The target is a RelE/StbE-family mRNA interferase toxin from a type II toxin-antitoxin system of Microcystis aeruginosa. The site spans its N-terminal strand and the neighbouring helices, and the binder is a 118-residue nanobody, numbered sequentially along its chain. All structures and outcomes here are computed predictions, untested by experiment.

Target sequence: MQFSLILSARVTEQLNSLPLKTRDRYCKAFYLITSLGPEYRSLRTHRYHERGGKLWGSSASMSLRFYWYFQEKKTIVVVRLDSH

Starting binder: EVQLVESGGGLVQAGGSLRLSCAASGSTVFPFVRRWYRQAPGKQRELVASITFDGRIKYVDSVKGRFTISRDNAENTLYLQMNSLKPEDTAVYYCWDQILGVRIEDYWGQGTQVTVSS

Computed backbone of the complex, before any changes:
């Protein structure tokens, strides 16, 4: 693993409520981002601006994105899912 | 929190077969990497088989062609099909999961005994 991963409490709850197929797609993307890094091409990582700060956005599929920021010690903190 | 429970061990004659299972508890369980390890008396614990979330599989050379790792994602269960068993396969078998909960952590099962008699 090149990176550590933390899911916010909200993201954890969202994942538990998703259909199994959708949850697996996010989990695969989380495996890829931690093992290969956020620059891995299939993740389509881009800067994402919202009120309160700058995030990164990455894709689990064409319709599934997640938003995260860096913490110290190569840690990725996932704070939002967009599952539509 | 997360518990791993192995089953399917036992006593079997050389040339026989066993199927080990490892069930993971918890509705928030996302196994990134799942492995079987074994430990024979007086020896260090060794990797037997590994499967990643995206389905990449590795085996130790001594079990290639005889053992098959598989999983059922819907039931959060890992399997080890062991065929053509040999006395040197005698060991306690452990499942190991690298699991994403709030963070990535490693978990071990309690182990299941496999005994292969000649």
């Amino acid at each position: 693993m090149q990176f550590s991963l933390i899911l916010s409490a909200r993201v954890t709850e969202q994942l538990n409520s998703l259909p199994l197929k959708t949850r697996d797609r996010y989990c695969k993307a989380f495996y890829l981002i931690t093992s290969l890094g956020p620059e891995y091409r299939s993740l389509r990582t881009h800067r994402y601006h919202e009120r309160g700060g700058k995030l990164w956005g990455s894709s689990a599929s064409m319709s599934l994105r997640f938003y995260w920021y860096f913490q110290e010690k190569k840690t990725i903190v996932v704070v939002r899912l967009d599952s539509h | 929190e997360v518990q791993l429970v192995e089953s399917g061990g036992g006593l079997v004659q050389a040339g026989g077969s066993l199927r080990l299972s490892c069930a993971a508890s918890g509705s928030t369980v996302f196994p990134f990497v799942r492995r079987w390890y074994r430990q024979a008396p007086g020896k260090q614990r060794e990797l037997v088989a590994s499967i990643t979330f995206d389905g990449r599989i590795k085996y130790v050379d001594s079990v290639k062609g005889r053992f098959t790792i598989s999983r059922d994602n819907a039931e959060n269960t890992l399997y080890l099909q062991m065929n053509s068993l040999k006395p040197e396969d005698t060991a306690v078998y452990y499942c190991w999961d690298q699991i994403l909960g709030v963070r990535i952590e490693d978990y071990w099962g309690q182990g299941t005994q496999v005994t292969v008699s000649s």

Each design is compared with the parent, the best binder up to that point. Mutations are always in the binder.

The first design is F30V+F53N+L100V+R103P. Binder Phe30 (CDR1) rests on target Cys27, and Phe53 (CDR2) on Cys27 and Lys28. In CDR3, Leu100 meets target Leu5, Leu7 and Phe30, while Arg103 grazes Leu5. Introducing these mutations greatly decreases predicted affinity. No reliable pose emerges; lost hydrophobic bulk may be responsible, but no one mutation can be blamed.

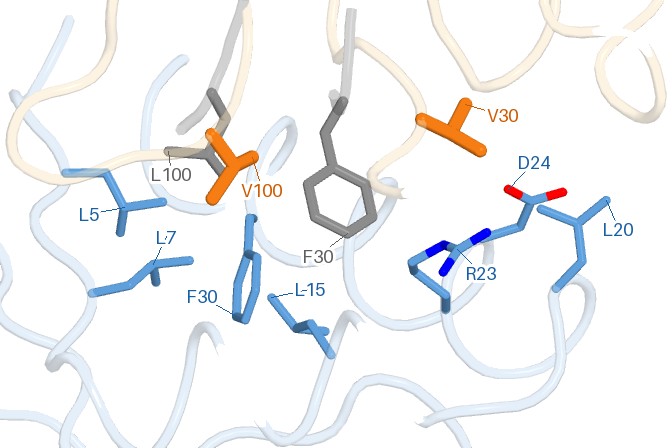
L100V and F30V (old side chains gray, new ones orange), with target residues including Leu5, Leu7, Arg23 and Phe30 in blue. Throughout, dashed lines are the polar contacts of just the one model drawn; the text goes by what most predictions agree on, which may be fewer bonds.

S27N changes a CDR1 serine that has no stable contact with the target. What it does, basically, is leave predicted binding as it was. The asparagine finds no partner either, and the parent stays.

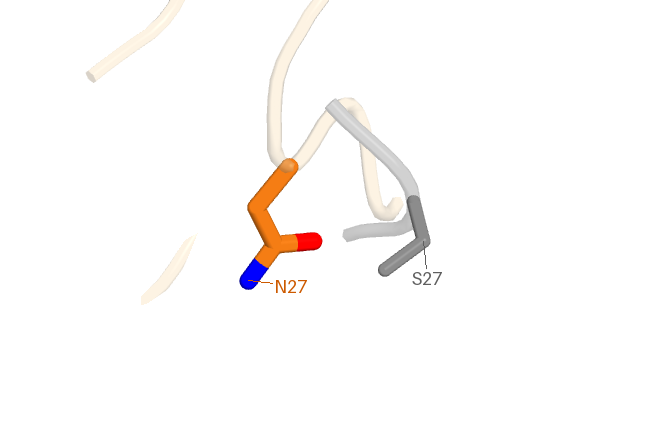
S27N, with the old binder overlaid on the new pose and no target residue near enough to draw.

D54S+R56S alters CDR2, where Asp54 brushes target Tyr31 and Arg56 hydrogen-bonds to it. The predicted effect is that binding gets weaker. The pose becomes uncertain, possibly because serine is too short to keep that bond, though the Asp54 change could also matter.

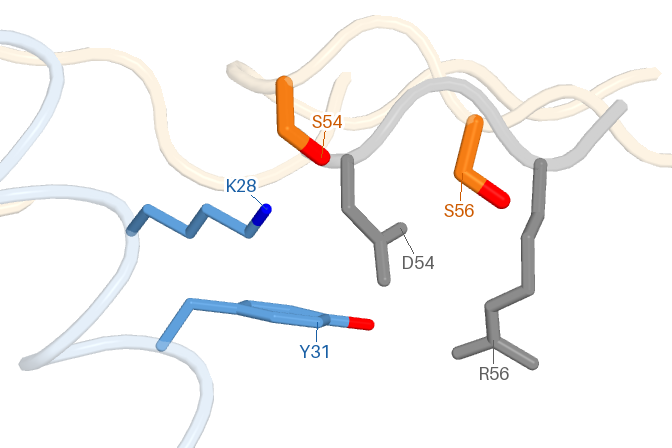
D54S and R56S beside target Lys28 and Tyr31.

S27R+F30M replaces the contact-free Ser27 and the binder phenylalanine lying on target Cys27. The pair is worth a look, because it hardly moves predicted binding. Arg27 gains no lasting contact and Met30 only skims target Asp24, suggesting that the ring at position 30 is dispensable. The parent is unchanged.

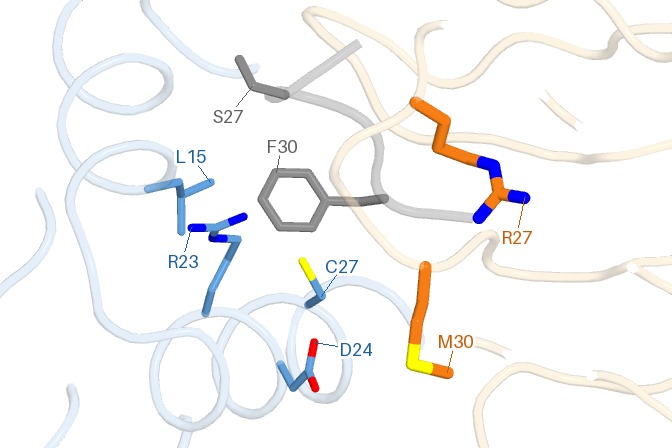
F30M and S27R with target Leu15, Arg23, Asp24 and Cys27.

F32M replaces a CDR1 ring that sits against target Met1, Phe30 and Tyr31. The consequence is that predicted binding worsens sharply. The complex has no dependable pose. Methionine is hydrophobic too, so this aromatic patch probably needs the flat, rigid shape of phenylalanine.

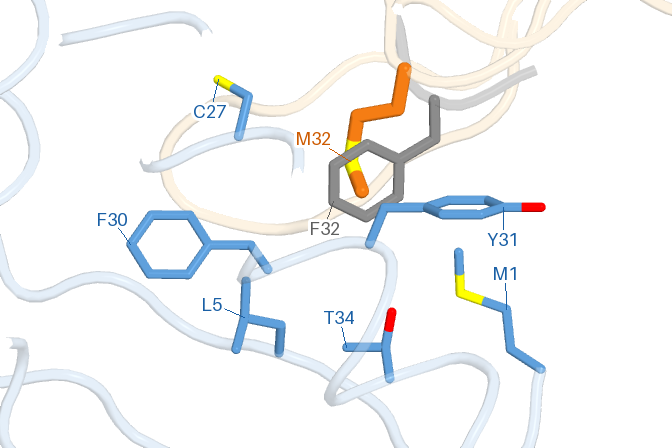
F32M among target Met1, Leu5, Phe30, Tyr31 and Thr34.

T28I changes a CDR1 threonine that leans on target Asn16. Introducing it leaves predicted affinity about the same. Isoleucine, similarly branched, makes the same contact, and the mutation is not kept here.

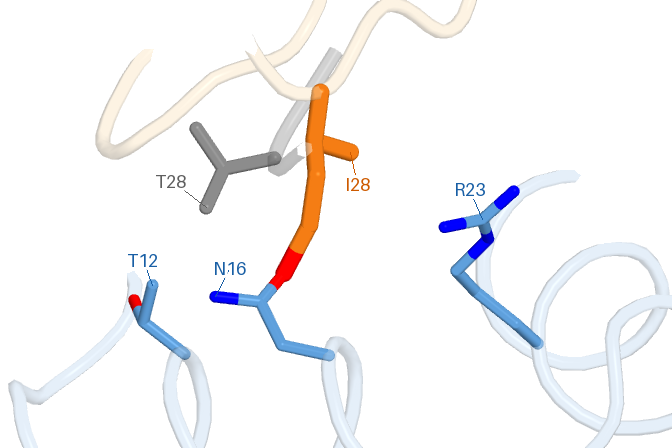
T28I near target Thr12, Asn16 and Arg23.

L100F+G101E alters CDR3, where Leu100 nestles against target Leu5, Leu7 and Phe30, and Gly101 lightly touches Leu7 and Thr12. What the pair does is greatly reduce predicted binding. No convincing pose remains. The ring may be too bulky, or glutamate may suit the tight glycine position poorly.

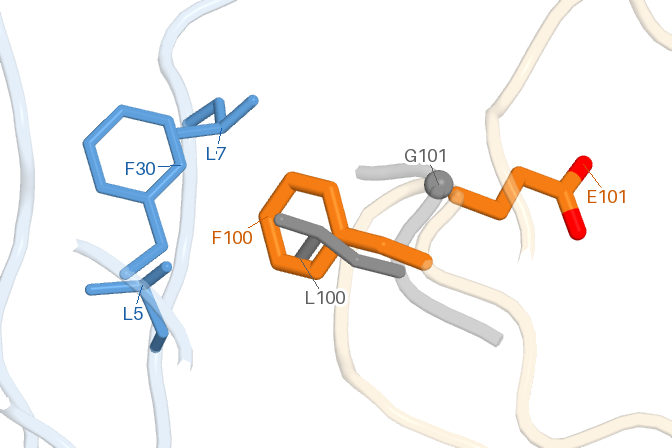
L100F and G101E with target Leu5, Leu7 and Phe30.

F53I replaces the CDR2 ring lying on target Cys27 and Lys28. The predicted effect is that binding gets stronger. Ile53 keeps both contacts and adds target Tyr31, against which binder Asp54 now also settles. A compact, branched side chain seems to fit this helix face better, and the design becomes the parent.

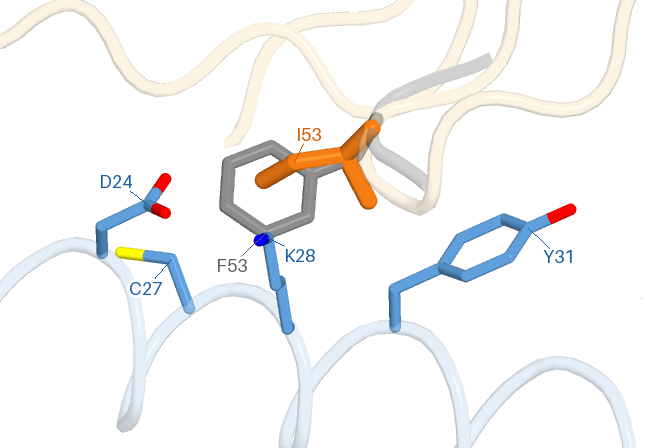
F53I against target Asp24, Cys27, Lys28 and Tyr31.

F32L+I53F changes Phe32, which contacts target Phe30 and Tyr31, and Ile53, which covers Cys27, Lys28 and Tyr31. The combination is worth a look, because it severely impairs predicted binding. The pose is unresolved. Restoring Phe53 undoes the previous gain, and leucine at 32 probably adds to the loss, as methionine also serves poorly there.

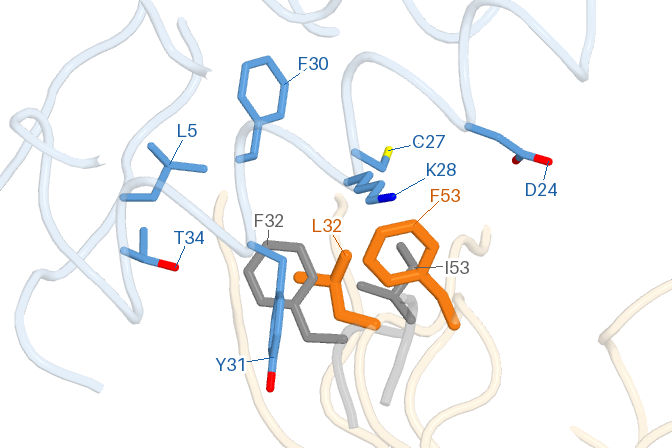
I53F and F32L with target residues including Cys27, Lys28, Phe30 and Tyr31.

In T28I+Q98R, the outgoing Thr28 hydrogen-bonds to target Asn16 in the current parent, and Gln98 of CDR3 just reaches Met1. Here, predicted binding improves. Ile28 lies against Thr12 and Asn16, while Arg98 still only grazes Met1. T28I alone was neutral in an earlier parent, so the gain could come from Arg98, the pairing or the new background. Both mutations carry forward.

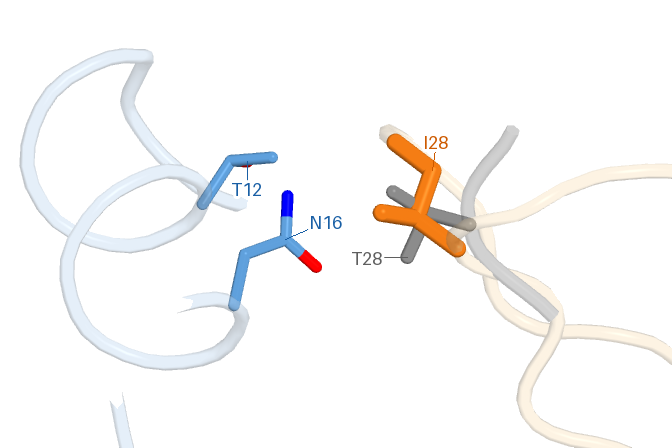
T28I beside target Thr12 and Asn16.

L100R+R103N replaces Leu100, set among target Leu5, Leu7 and Phe30, and Arg103, now resting on Ile6. Introducing the pair decreases predicted affinity by a wide margin. No trustworthy pose is found. Burying a charge among hydrophobic residues is a plausible cause, though the shorter side chain at 103 may contribute.

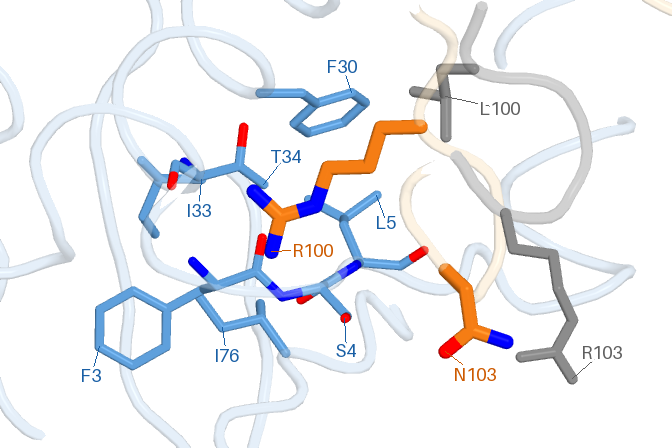
L100R and R103N overlaid on the parent's pose, with target residues including Leu5, Phe30 and Thr34.

L100S changes only the leucine that meets target Leu5, Leu7 and Phe30. What it does, basically, is cut predicted binding drastically. The binder has no well-defined placement. This single mutation shows that the position matters in its own right, presumably because a small polar serine cannot cover the hydrophobic patch.

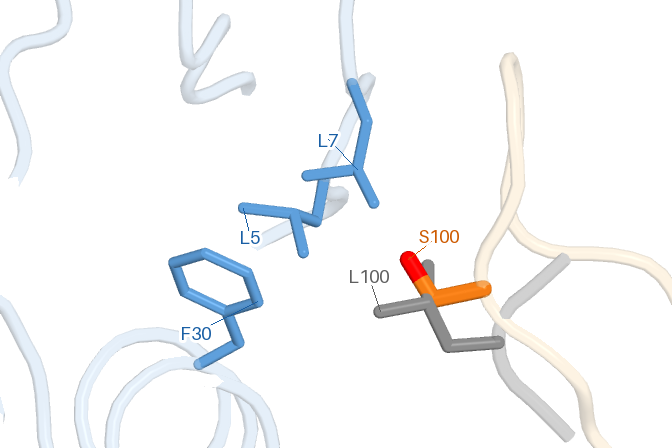
L100S with target Leu5, Leu7 and Phe30.

F30S+K58Y replaces binder Phe30, now touching target Leu15, Arg23 and Cys27, and Lys58, a CDR2 residue with no regular contact. The predicted effect is that binding gets stronger. Ser30 retains only Cys27, Tyr58 stays off the target, and Leu100 loses target Phe30. These contacts do not explain the gain, but the design becomes the parent.

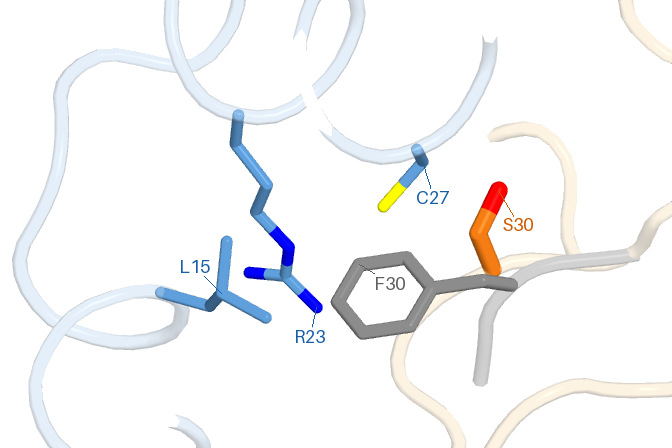
F30S near target Leu15, Arg23 and Cys27.

S30T+R98D+R103K+I104R changes Ser30, on target Cys27, along with CDR3 residues Arg98, on Met1; Arg103, on Ile6; and Ile104, on Met1, Leu5 and Thr34. The set is worth a look, because it heavily impairs predicted binding. No firm pose results. A charge in the largely nonpolar seat of Ile104 is one suspect, and the charge reversal at 98 is another.

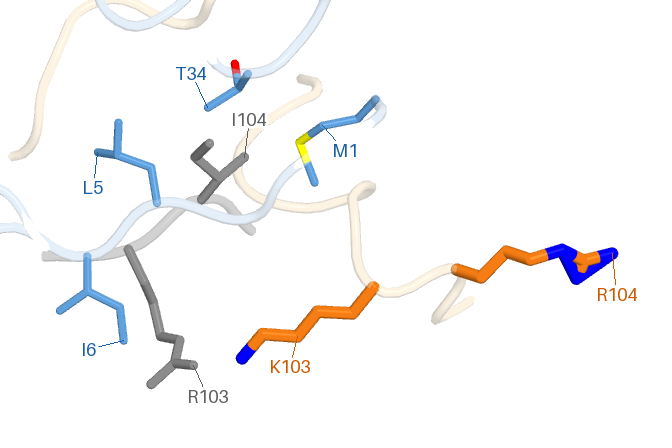
R103K and I104R overlaid on the parent's pose, with target Met1, Leu5, Ile6 and Thr34.

In I28L+F32W+R56I+G101R, the parent's Ile28 makes a backbone hydrogen bond to target Arg23, Phe32 meets Phe30 and Tyr31, Arg56 hydrogen-bonds to Tyr31, and Gly101 skims Leu7. With these mutations, predicted binding worsens greatly. Leu28 keeps the backbone bond and touches Asn16, Ile56 loses Tyr31, and Arg101 still skims Leu7. Trp32 keeps its aromatic partners, reaches Thr34 and hydrogen-bonds to the Cys27 backbone.

Elsewhere, binder Val29 gains Cys27 and Leu100 regains target Phe30, but Ser30 leaves Cys27 and Ile104 leaves Leu5 and Thr34. The larger tryptophan may crowd out its neighbours, although its effect is not isolated.

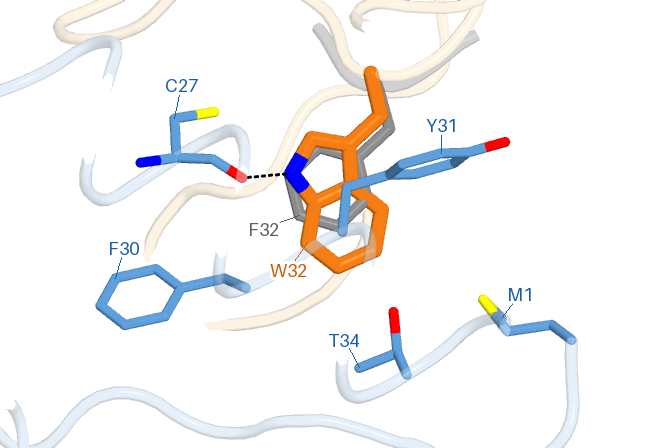
F32W among target Met1, Cys27, Phe30, Tyr31 and Thr34.

S30G+P31Y+V33I+V102A alters CDR1 residues Ser30, on target Cys27; Pro31, with no persistent contact; and Val33, on target Tyr31. It also changes Val102 in CDR3, whose backbone hydrogen-bonds to that of Leu7. Introducing the set increases predicted affinity. Gly30 barely reaches Cys27, binder Tyr31 stays clear of the target, and Ile33 and Ala102 keep their predecessors' contacts. Val29 gains Arg23 and Leu100 recovers target Phe30. The loops may be seating better, though no single mutation can be credited. This is the new parent.

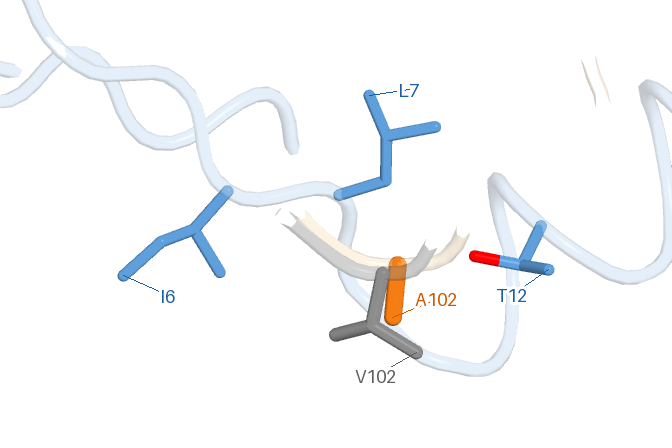
V102A beside target Ile6, Leu7 and Thr12.

R56Y replaces an arginine that now only brushes target Tyr31. What it does is leave predicted binding roughly as it was. Tyr56 makes no steady contact, and binder Thr52 loses its hold on target Tyr31. This edge of the interface appears tolerant in the present parent, which is retained.

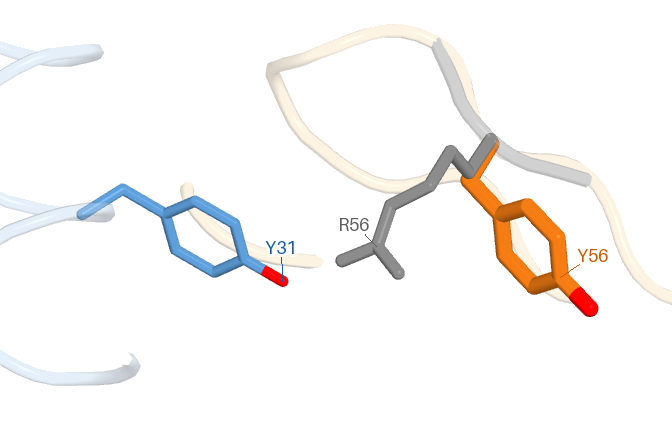
R56Y near target Tyr31.

F32S+I104Y changes Phe32, against target Phe30 and Tyr31, and Ile104, against Met1, Leu5 and Thr34. The predicted effect is that binding gets much weaker. No credible pose is left. Losing the ring at 32 could be enough, and tyrosine may also be too large for position 104.

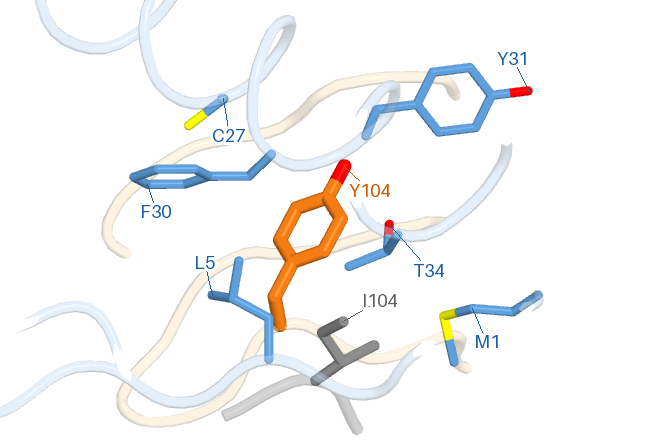
I104Y with target residues including Met1, Leu5, Phe30 and Thr34.

In V29I+F32L+I53F+A102V, the parent's Val29 touches target Leu15 and Arg23, Phe32 touches Phe30 and Tyr31, Ile53 covers Cys27, Lys28 and Tyr31, and Ala102 pairs with the Leu7 backbone. The set is worth a look, because it greatly impairs predicted binding. Ile29 adds Thr12, Val102 keeps the backbone bond, and Ile104 gains one with Leu5. However, Leu32 retains only Tyr31, Phe53 retains only Lys28, and Leu100 loses Leu5. Thinner hydrophobic packing probably outweighs the additions, consistent with the earlier F32L+I53F design.

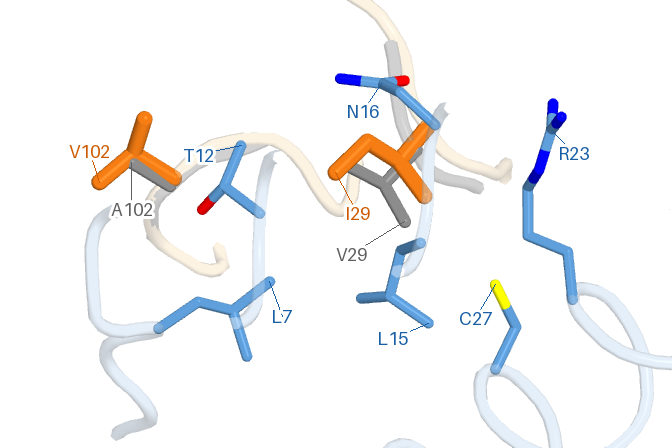
V29I and A102V with target Leu7, Thr12, Leu15, Asn16, Arg23 and Cys27.

The best design overall is the parent produced by S30G+P31Y+V33I+V102A. Relative to the start it carries T28I+F30G+P31Y+V33I+F53I+K58Y+Q98R+V102A, and it is predicted to bind far better, with a confidently modelled interface.

Final binder: EVQLVESGGGLVQAGGSLRLSCAASGSIVGYFIRRWYRQAPGKQRELVASITIDGRIYYVDSVKGRFTISRDNAENTLYLQMNSLKPEDTAVYYCWDRILGARIEDYWGQGTQVTVSS

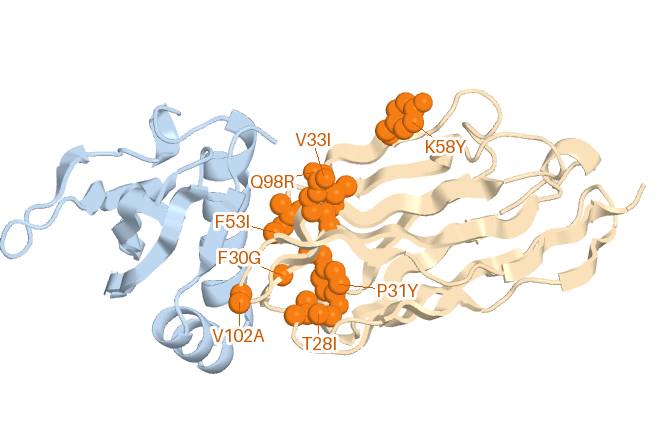
The final complex, with the target pale blue, the binder pale orange and side chains that differ from the start as orange spheres.

Against this target, the predictions favor a closely fitted hydrophobic surface. It centres on binder Phe32, against target Phe30 and Tyr31, and binder Leu100, against Leu5, Leu7 and Phe30. Every design that replaces either fares much worse, with F32M and L100S showing this in isolation. At 53, isoleucine is favored over phenylalanine for covering target Cys27, Lys28 and Tyr31. Binder Ile33 and Thr52 also contact that tyrosine, while Val29 rests on Leu15 and Arg23.

Along the target's strand, the favored arrangement has Arg103 on Ile6, Ile104 on Met1, Leu5 and Thr34, and a backbone hydrogen bond from position 102 to Leu7, which alanine and valine both supply. Support for the side chains at 103 and 104 comes only from combined mutations.

There is more freedom at binder positions 27 and 56, and position 30 can be as small as glycine. The predictions argue against resizing Phe32 or Leu100, putting polar or charged groups into the hydrophobic patch, and trading that packing for extra hydrogen bonds.